Mutating an antibody Fv against phthalate dioxygenase reductase

The target is the FAD-binding FR-type domain of phthalate dioxygenase reductase from Burkholderia cepacia: DGFLRLKIASKEKIARDIWSFELTDPQGAPLPPFEAGANLTVAVPNGSRRTYSLCNDSQERNRYVIAVKRDSNGRGGSISFIDDTSEGDAVEVSLPRNEFPLD

The starting binder is an antibody Fv: VH: QVQLVQSGAEVKKPGSSVKVSCKASGGSFSLHELSWVRQAPGQGLEYLGYIFALLDDTNYNEKFKGRVTITADKSTSTAYMELSSLRSEDTAVYYCARNLYVQRKSDDDNDVWGQGTMVTVSS VL: DVVMTQSPLSLPVTLGQPASISCRSSQSVLLDNGDYGLNWFQQRPGQSPRRLIYKASNRDSGVPDRFSGSGSGTDFTLKISRVEAEDVGVYYCMQDLHFPETFGQGTKLEIK

Computed backbone of the complex, before any changes:
Amino acid sequence: DGFLRLKIASKEKIARDIWSFELTDPQGAPLPPFEAGANLTVAVPNGSRRTYSLCNDSQERNRYVIAVKRDSNGRGGSISFIDDTSEGDAVEVSLPRNEFPLD
Amino acid sequence: QVQLVQSGAEVKKPGSSVKVSCKASGGSFSLHELSWVRQAPGQGLEYLGYIFALLDDTNYNEKFKGRVTITADKSTSTAYMELSSLRSEDTAVYYCARNLYVQRKSDDDNDVWGQGTMVTVSS
Amino acid sequence: DVVMTQSPLSLPVTLGQPASISCRSSQSVLLDNGDYGLNWFQQRPGQSPRRLIYKASNRDSGVPDRFSGSGSGTDFTLKISRVEAEDVGVYYCMQDLHFPETFGQGTKLEIK
């Protein structure tokens, strides 16, 4: 499976240690579809890969939204993603995987 | 309009457990921090912990030493707080509340509280 | 845990007069961005609490402008410029910078 090159269209703190990332096609093209509960794998700036759940409406074709906890005791990938990115940056993500579909 | 509706009053014996529910309506449940706070009769407010349901991310006040468990069922938009090994000093009104920690400005930024659930622990 | 100390604990006030409630934290509640993790709540008799003020000085939507918050460092104040009958209740400060969130003891405001 290949990676998509997406743009961070929005980056926003939504809870005390949780950030929301809105990812879009840089040219505005529709994105591959996903089912509710699907995951993305993200190549983060420190060179590691992290998997996050998609949290937007699965009917949407124009964006992926993920929620990322800034975990100071984690493996550093989420801290790198949160601390070392800005709106407008490119990010490489996997195609969505429907590993745990909604009940 | 976001509303939080809690389960009804409970009378419990010392040493037992209680599980209080908090059902959300009128808004996105899993994308907001939901907190639990209690108030003993005639006393002040005491924070128990929170859950961010999308990620099952929880944190608990260490005062309760593993006696409290907070869970959520995203499919029913319902959070639960379970307190075990009950003692008489656990007699209180238990509240769920959304957005106690101010995260961002939006139409959803005001706090919302459930109506409270009285838990009475007596022998 | 951060200890929040309110004074006074009982505050009888004449209708139309100002009221002032103090809150002191046992450690700084200053965030990196210069905001303070200090909030004020009102609990009217028989009701759930309601936030009035967040980040020391910002009124929540729907809160009357007679309520104002101020302070810095570890010392914070809630003021009501002209007390009305509906303001009867207990007022709590709360810090949310240092988990767990902690509340002051409460200040009971009554009309004398």

The site includes target K13, I14, A15 and I18 in strands, the loop residues R16 and D17, and a neighboring patch formed by S53, L54, C55, A67 and K69. At the start, heavy-chain F52, L54 and L55 in CDR-H2 cover nonpolar parts of this surface. Salt bridges join heavy-chain E33 and light-chain E101 to target R16, heavy-chain D57 to target K69, and heavy-chain R104 to target E12.

Numbering is sequential along each chain and follows no antibody scheme. Every structure and outcome here is computed, not measured. Each candidate is built on and compared with the current lead, initially the starting design.

1. Q: What do heavy-chain Q103D and R104S do together with light-chain L31F? A: Computed binding stays about level, and the lead is unchanged. Heavy-chain 103 trades packing on target I14 and A15 for a salt bridge with target K13. Heavy-chain 104 gives up its bridge to target E12 and hydrogen-bonds to the K13 backbone, so gains and losses may cancel. Light-chain 31 makes no lasting contact either way.

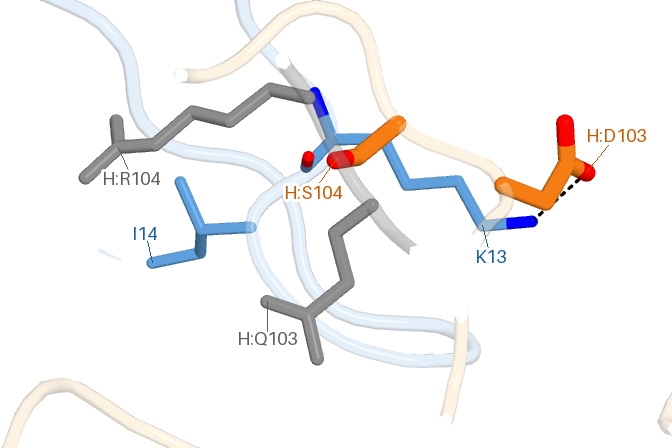
Heavy-chain Q103D and R104S near target K13 and I14, with the old binder overlaid on the new pose, old side chains gray, new ones orange and target residues blue. Throughout, dashed lines are the polar contacts of just the one model drawn; the text counts only contacts that most of the models share.

2. Q: How do heavy-chain L55M and Q103W fare with light-chain E101F? A: They are predicted to diminish binding sharply. The Fv can no longer be placed reliably, so its new contacts are unknown. Phenylalanine cannot replace the light-chain salt bridge to target R16, which is one possible cause, as is the bulk of the tryptophan.

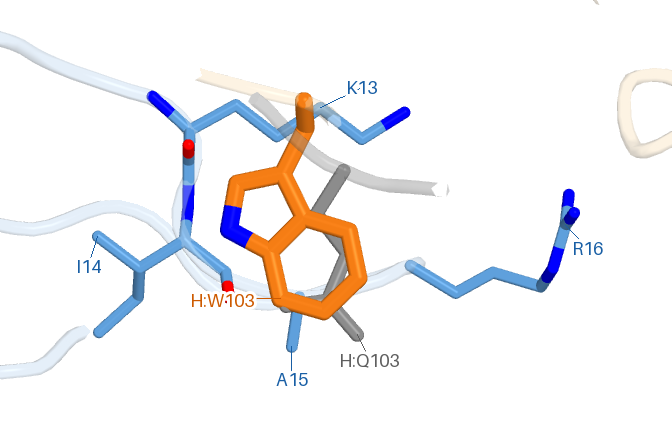
Heavy-chain Q103W with target K13, I14, A15 and R16.

3. Q: What about heavy-chain Q103E and R104H plus light-chain F99E? A: The calculation strongly disfavors this candidate and finds no trustworthy binding geometry. The mutations remove the arginine that paired with target E12 and add negative charge to both CDR3 loops, but the blame cannot be assigned.

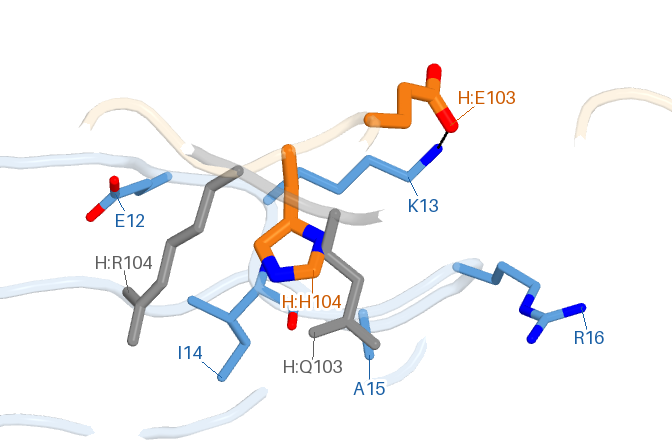
Heavy-chain R104H and Q103E with target residues E12 through R16.

4. Q: What does heavy-chain Q103D do alone? A: By the score, it ties with the current lead. The glutamine lay against target I14 and A15, whereas the aspartate pairs with the positive charge of target K13. That salt bridge seems to be worth about as much as the packing it replaces.

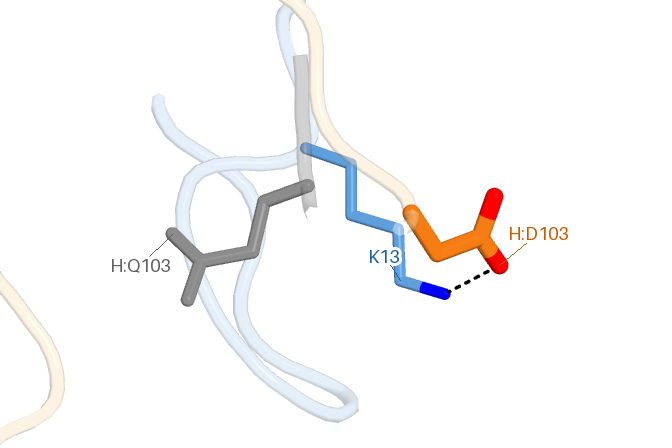
Heavy-chain Q103D beside target K13, with the old binder overlaid on the new pose.

5. Q: What follows from heavy-chain L55F, D57N and Q103N? A: Predicted binding hardly moves, so the lead stays. Heavy-chain F55 reaches target A67 as well as I18, and heavy-chain N103 adds contact with target K13. However, neutral heavy-chain N57 offers target K69 a hydrogen bond in place of a salt bridge, and heavy-chain L54 leaves target C55. These changes may offset one another.

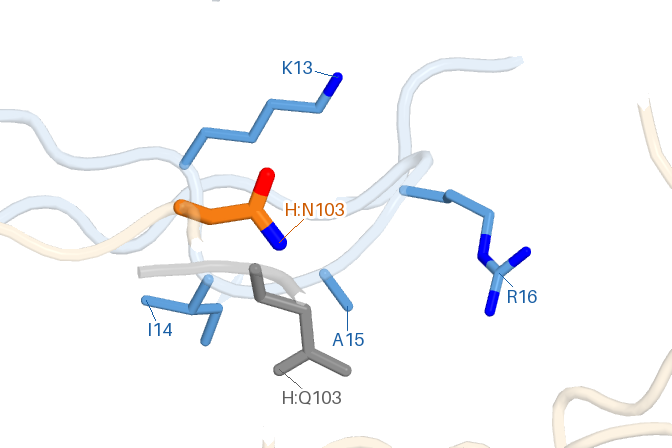
Heavy-chain Q103N alongside target K13, I14, A15 and R16.

6. Q: How does the design respond to heavy-chain E33D and D57Q with light-chain E101Y? A: Computed binding goes down steeply. The modelled complex is too uncertain to read for contacts. Each replaced residue had formed a salt bridge with target R16 or K69, so disturbing those charge pairs together is a plausible cause.

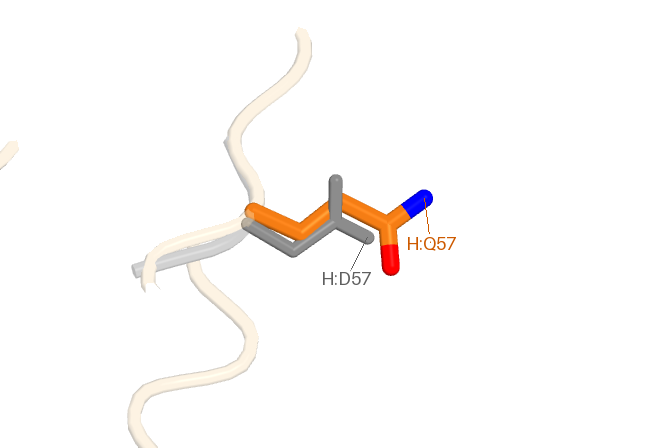
Heavy-chain D57Q, with the old binder overlaid on the new pose and no target residue near enough to draw.

7. Q: What happens with heavy-chain R104N alone? A: The calculation has no real preference, and the lead is retained. The salt bridge to target E12 disappears, while the shorter, neutral asparagine settles against target I14 and A15. That bridge appears to be replaceable.

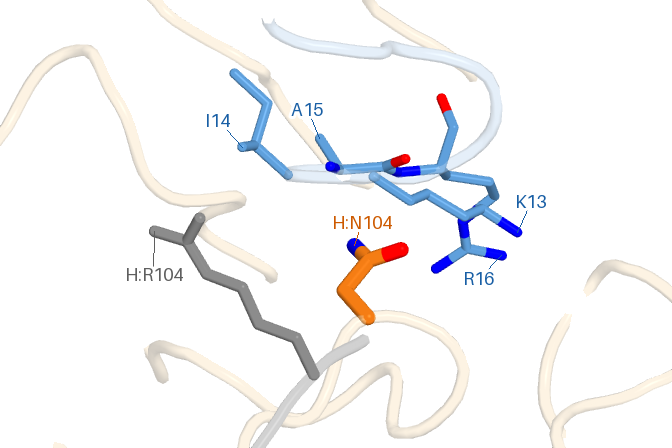
Heavy-chain R104N near target K13 through R16, with the old binder overlaid on the new pose.

8. Q: What is the effect of heavy-chain L54I? A: This candidate is expected to be a weaker binder. Both side chains touch target C55, so the contacts do not explain the loss. Isoleucine branches closer to the backbone and may fit less comfortably.

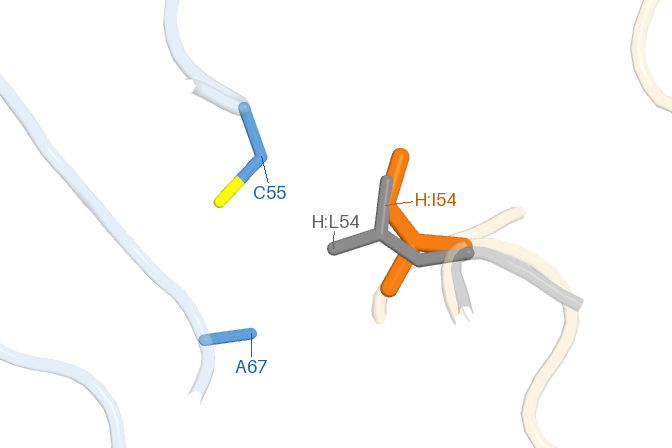
Heavy-chain L54I with target C55 and A67.

9. Q: How do heavy-chain L54F, Y101A and R104S perform together? A: They are predicted to boost binding, and this candidate becomes the current lead. Where leucine met only target C55, the broad ring of heavy-chain F54 also covers target S53 and A67. Heavy-chain A101 merely grazes target R16, which the tyrosine leaned on, and heavy-chain 104 exchanges its bridge to target E12 for contact with target K13. The wider aromatic coverage may help, though no mutation is isolated.

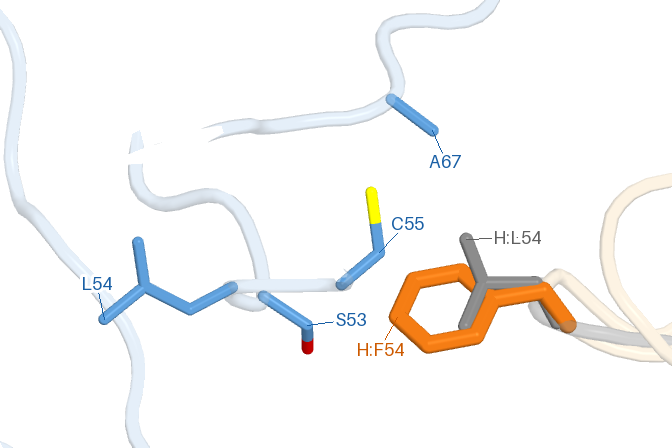
Heavy-chain L54F with target S53, L54, C55 and A67.

10. Q: What does heavy-chain S106K do to the new lead? A: Computed binding is essentially unchanged, and the mutation is not kept. The serine hydrogen-bonded to target E12, while the lysine only brushes it despite their opposite charges. A complementary charge nearby does not guarantee a salt bridge.

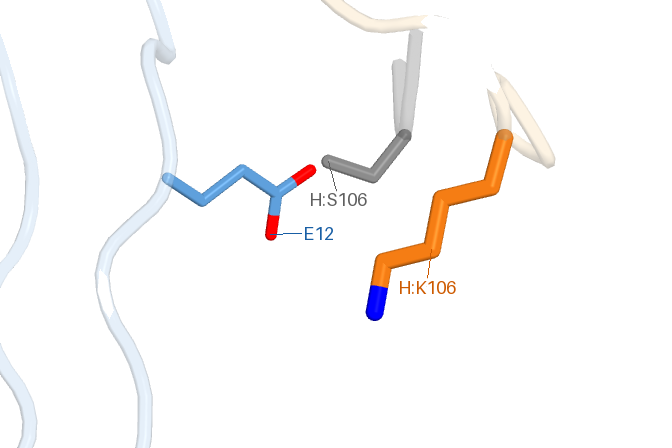
Heavy-chain S106K next to target E12.

11. Q: Where do heavy-chain N99A, Q103D and D107P take the design? A: The result is probably inferior by the score. Heavy-chain D103 again forms a salt bridge with target K13, but heavy-chain F54 loses target A67. Heavy-chain positions 99 and 107 have no stable target contact before or after, so any effect of theirs may come through loop shape.

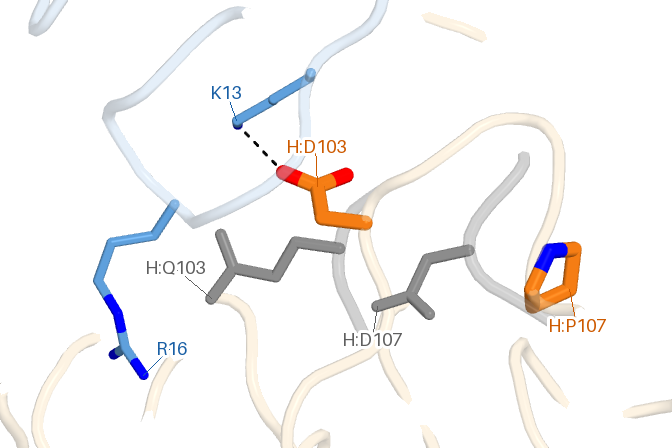
Heavy-chain Q103D and D107P with target K13 and R16.

12. Q: How does light-chain E101W fare by itself? A: It is disfavored by the calculation. Tryptophan rests against target R16 but cannot pair with its charge as glutamate did, and heavy-chain E33 also loses its bridge to that arginine. A large ring seems a poor substitute for an acid here.

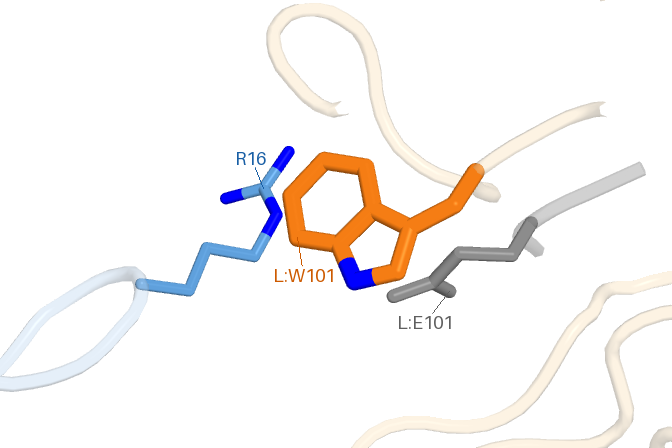
Light-chain E101W beside target R16.

13. Q: What if heavy-chain F54L and A101Y restore the original residues, alongside light-chain L97A? A: Computed binding goes down. Heavy-chain L54 keeps target C55 but loses target S53 and A67, while heavy-chain Y101 regains target R16 and heavy-chain F52 slips off target I14. Light-chain 97 has no persistent contact in either form. This fits a benefit from the phenylalanine and alanine combination, although the light-chain mutation could also matter.

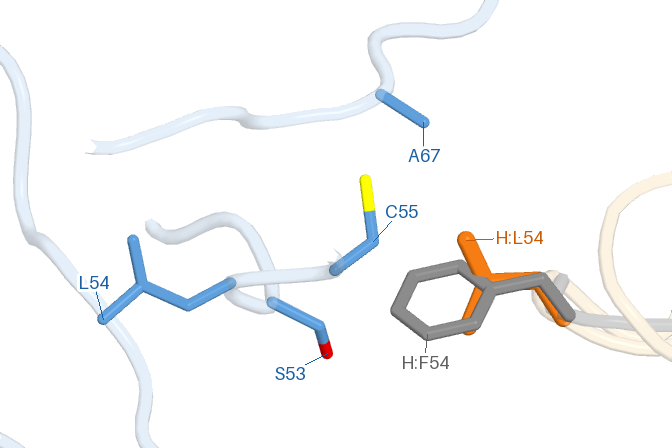
Heavy-chain F54L with target S53, L54, C55 and A67.

14. Q: What comes of heavy-chain Y50Q and L55V with light-chain F99Y? A: A weaker binder is expected. The shorter heavy-chain V55 only skims target I18, where leucine sat firmly. Heavy-chain Q50 and light-chain Y99 both touch target R16, yet its salt bridges to heavy-chain E33 and light-chain E101 vanish. Either the looser packing or the lost charge pairing could account for the decline.

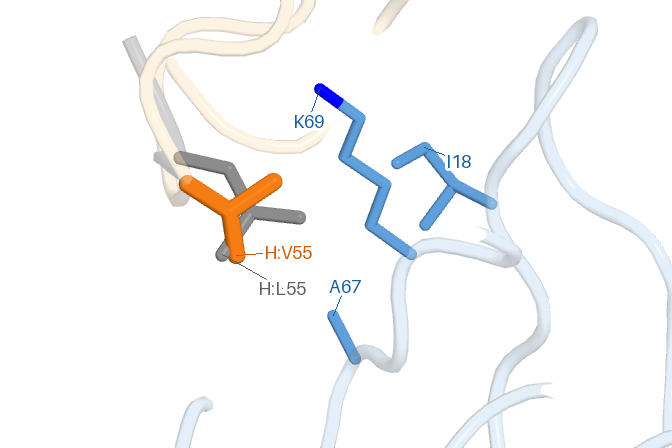
Heavy-chain L55V with target I18, A67 and K69.

15. Q: What does heavy-chain D107P do alone? A: It is slightly superior by the score and joins the current lead. Neither residue holds onto the target, but heavy-chain E33, L55 and Q103 gain packing on target A15, A67 and K13, respectively. Proline restricts the backbone and may steady CDR-H3. The probable loss in candidate 11 may therefore stem from its other mutations or from the combination.

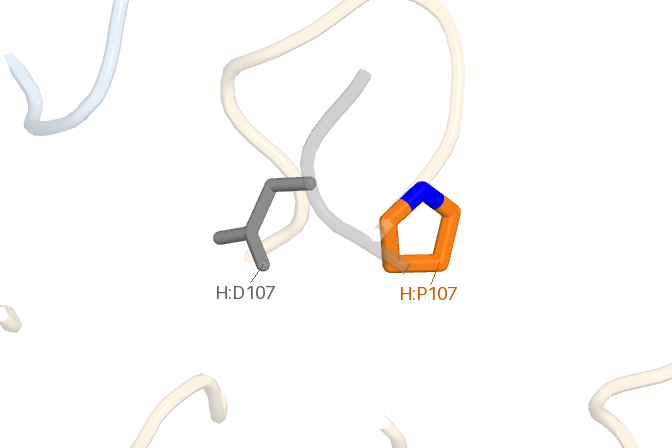
Heavy-chain D107P, with no target residue near enough to draw.

16. Q: How do heavy-chain E33Q and Q103D work with light-chain D32S? A: Computed binding goes up, and all three are carried forward. Like the glutamate, heavy-chain Q33 touches target A15 and hydrogen-bonds to the target R16 backbone. Heavy-chain 103 lets go of the target, while heavy-chain A101 gains a backbone hydrogen bond to target K13 and nestles against target A15 and R16. Heavy-chain D108 also no longer sits close to the similarly charged target E12. Light-chain 32 still makes no lasting contact. A better-seated CDR-H3 may explain the gain, but no single mutation can claim it.

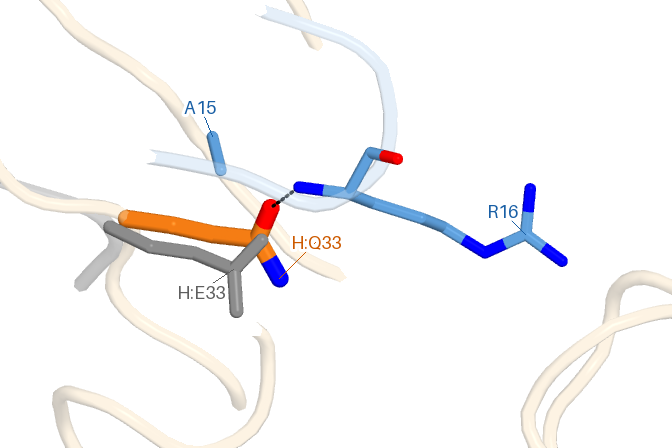
Heavy-chain E33Q with target A15 and R16.

17. Q: What is the effect of heavy-chain Q33D? A: It is predicted to diminish binding greatly. Aspartate keeps the contacts with target A15 and the R16 backbone, but heavy-chain A101 loses its hold on target K13, A15 and R16, and heavy-chain D57 comes close to the similarly charged target D17. The shorter, charged side chain may preserve its own contacts at the expense of the surrounding fit.

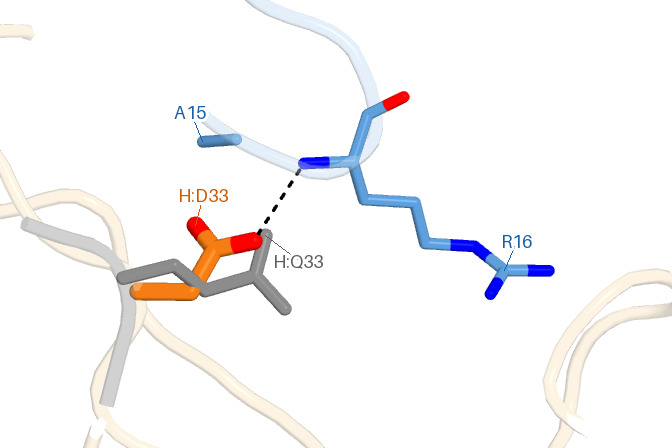
Heavy-chain Q33D with target A15 and R16.

The best design overall is candidate 16, which has a confidently predicted interface and is expected to be a far stronger binder than the start. It carries heavy-chain E33Q, L54F, Y101A, Q103D, R104S and D107P, plus light-chain D32S.

Its sequence is: VH: QVQLVQSGAEVKKPGSSVKVSCKASGGSFSLHQLSWVRQAPGQGLEYLGYIFAFLDDTNYNEKFKGRVTITADKSTSTAYMELSSLRSEDTAVYYCARNLAVDSKSPDDNDVWGQGTMVTVSS VL: DVVMTQSPLSLPVTLGQPASISCRSSQSVLLSNGDYGLNWFQQRPGQSPRRLIYKASNRDSGVPDRFSGSGSGTDFTLKISRVEAEDVGVYYCMQDLHFPETFGQGTKLEIK

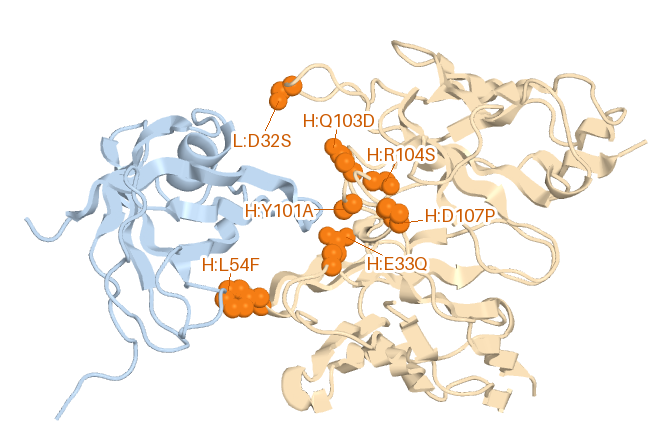
The whole final complex, with the target pale blue, the binder pale orange and side chains that differ from the start as orange spheres.

The predictions favor a binder that surrounds target R16 with complementary chemistry. An acid at light-chain 101 supplies the salt bridge, aromatic heavy-chain Y50 and light-chain F99 supply packing, and the light-chain L97 backbone adds a hydrogen bond. Heavy-chain 33 suits a polar side chain as long as glutamine or glutamate, hydrogen-bonded to the arginine's backbone.

They also favor substantial hydrophobic side chains in CDR-H2: heavy-chain F52 over target I14, A15 and I18, heavy-chain F54 over target S53 and C55, and heavy-chain L55 over target I18 and A67. Beside them, acidic heavy-chain D57 pairs with target K69. In CDR-H3, the preferred combination places small heavy-chain A101 against target A15 and R16 and heavy-chain V102 against target I14, with a slight, apparently indirect benefit from heavy-chain P107.

Salt bridges to target E12 or K13 bring no clear predicted advantage. The clearest things to avoid are aspartate at heavy-chain 33, isoleucine at heavy-chain 54 and an aromatic residue in place of light-chain E101.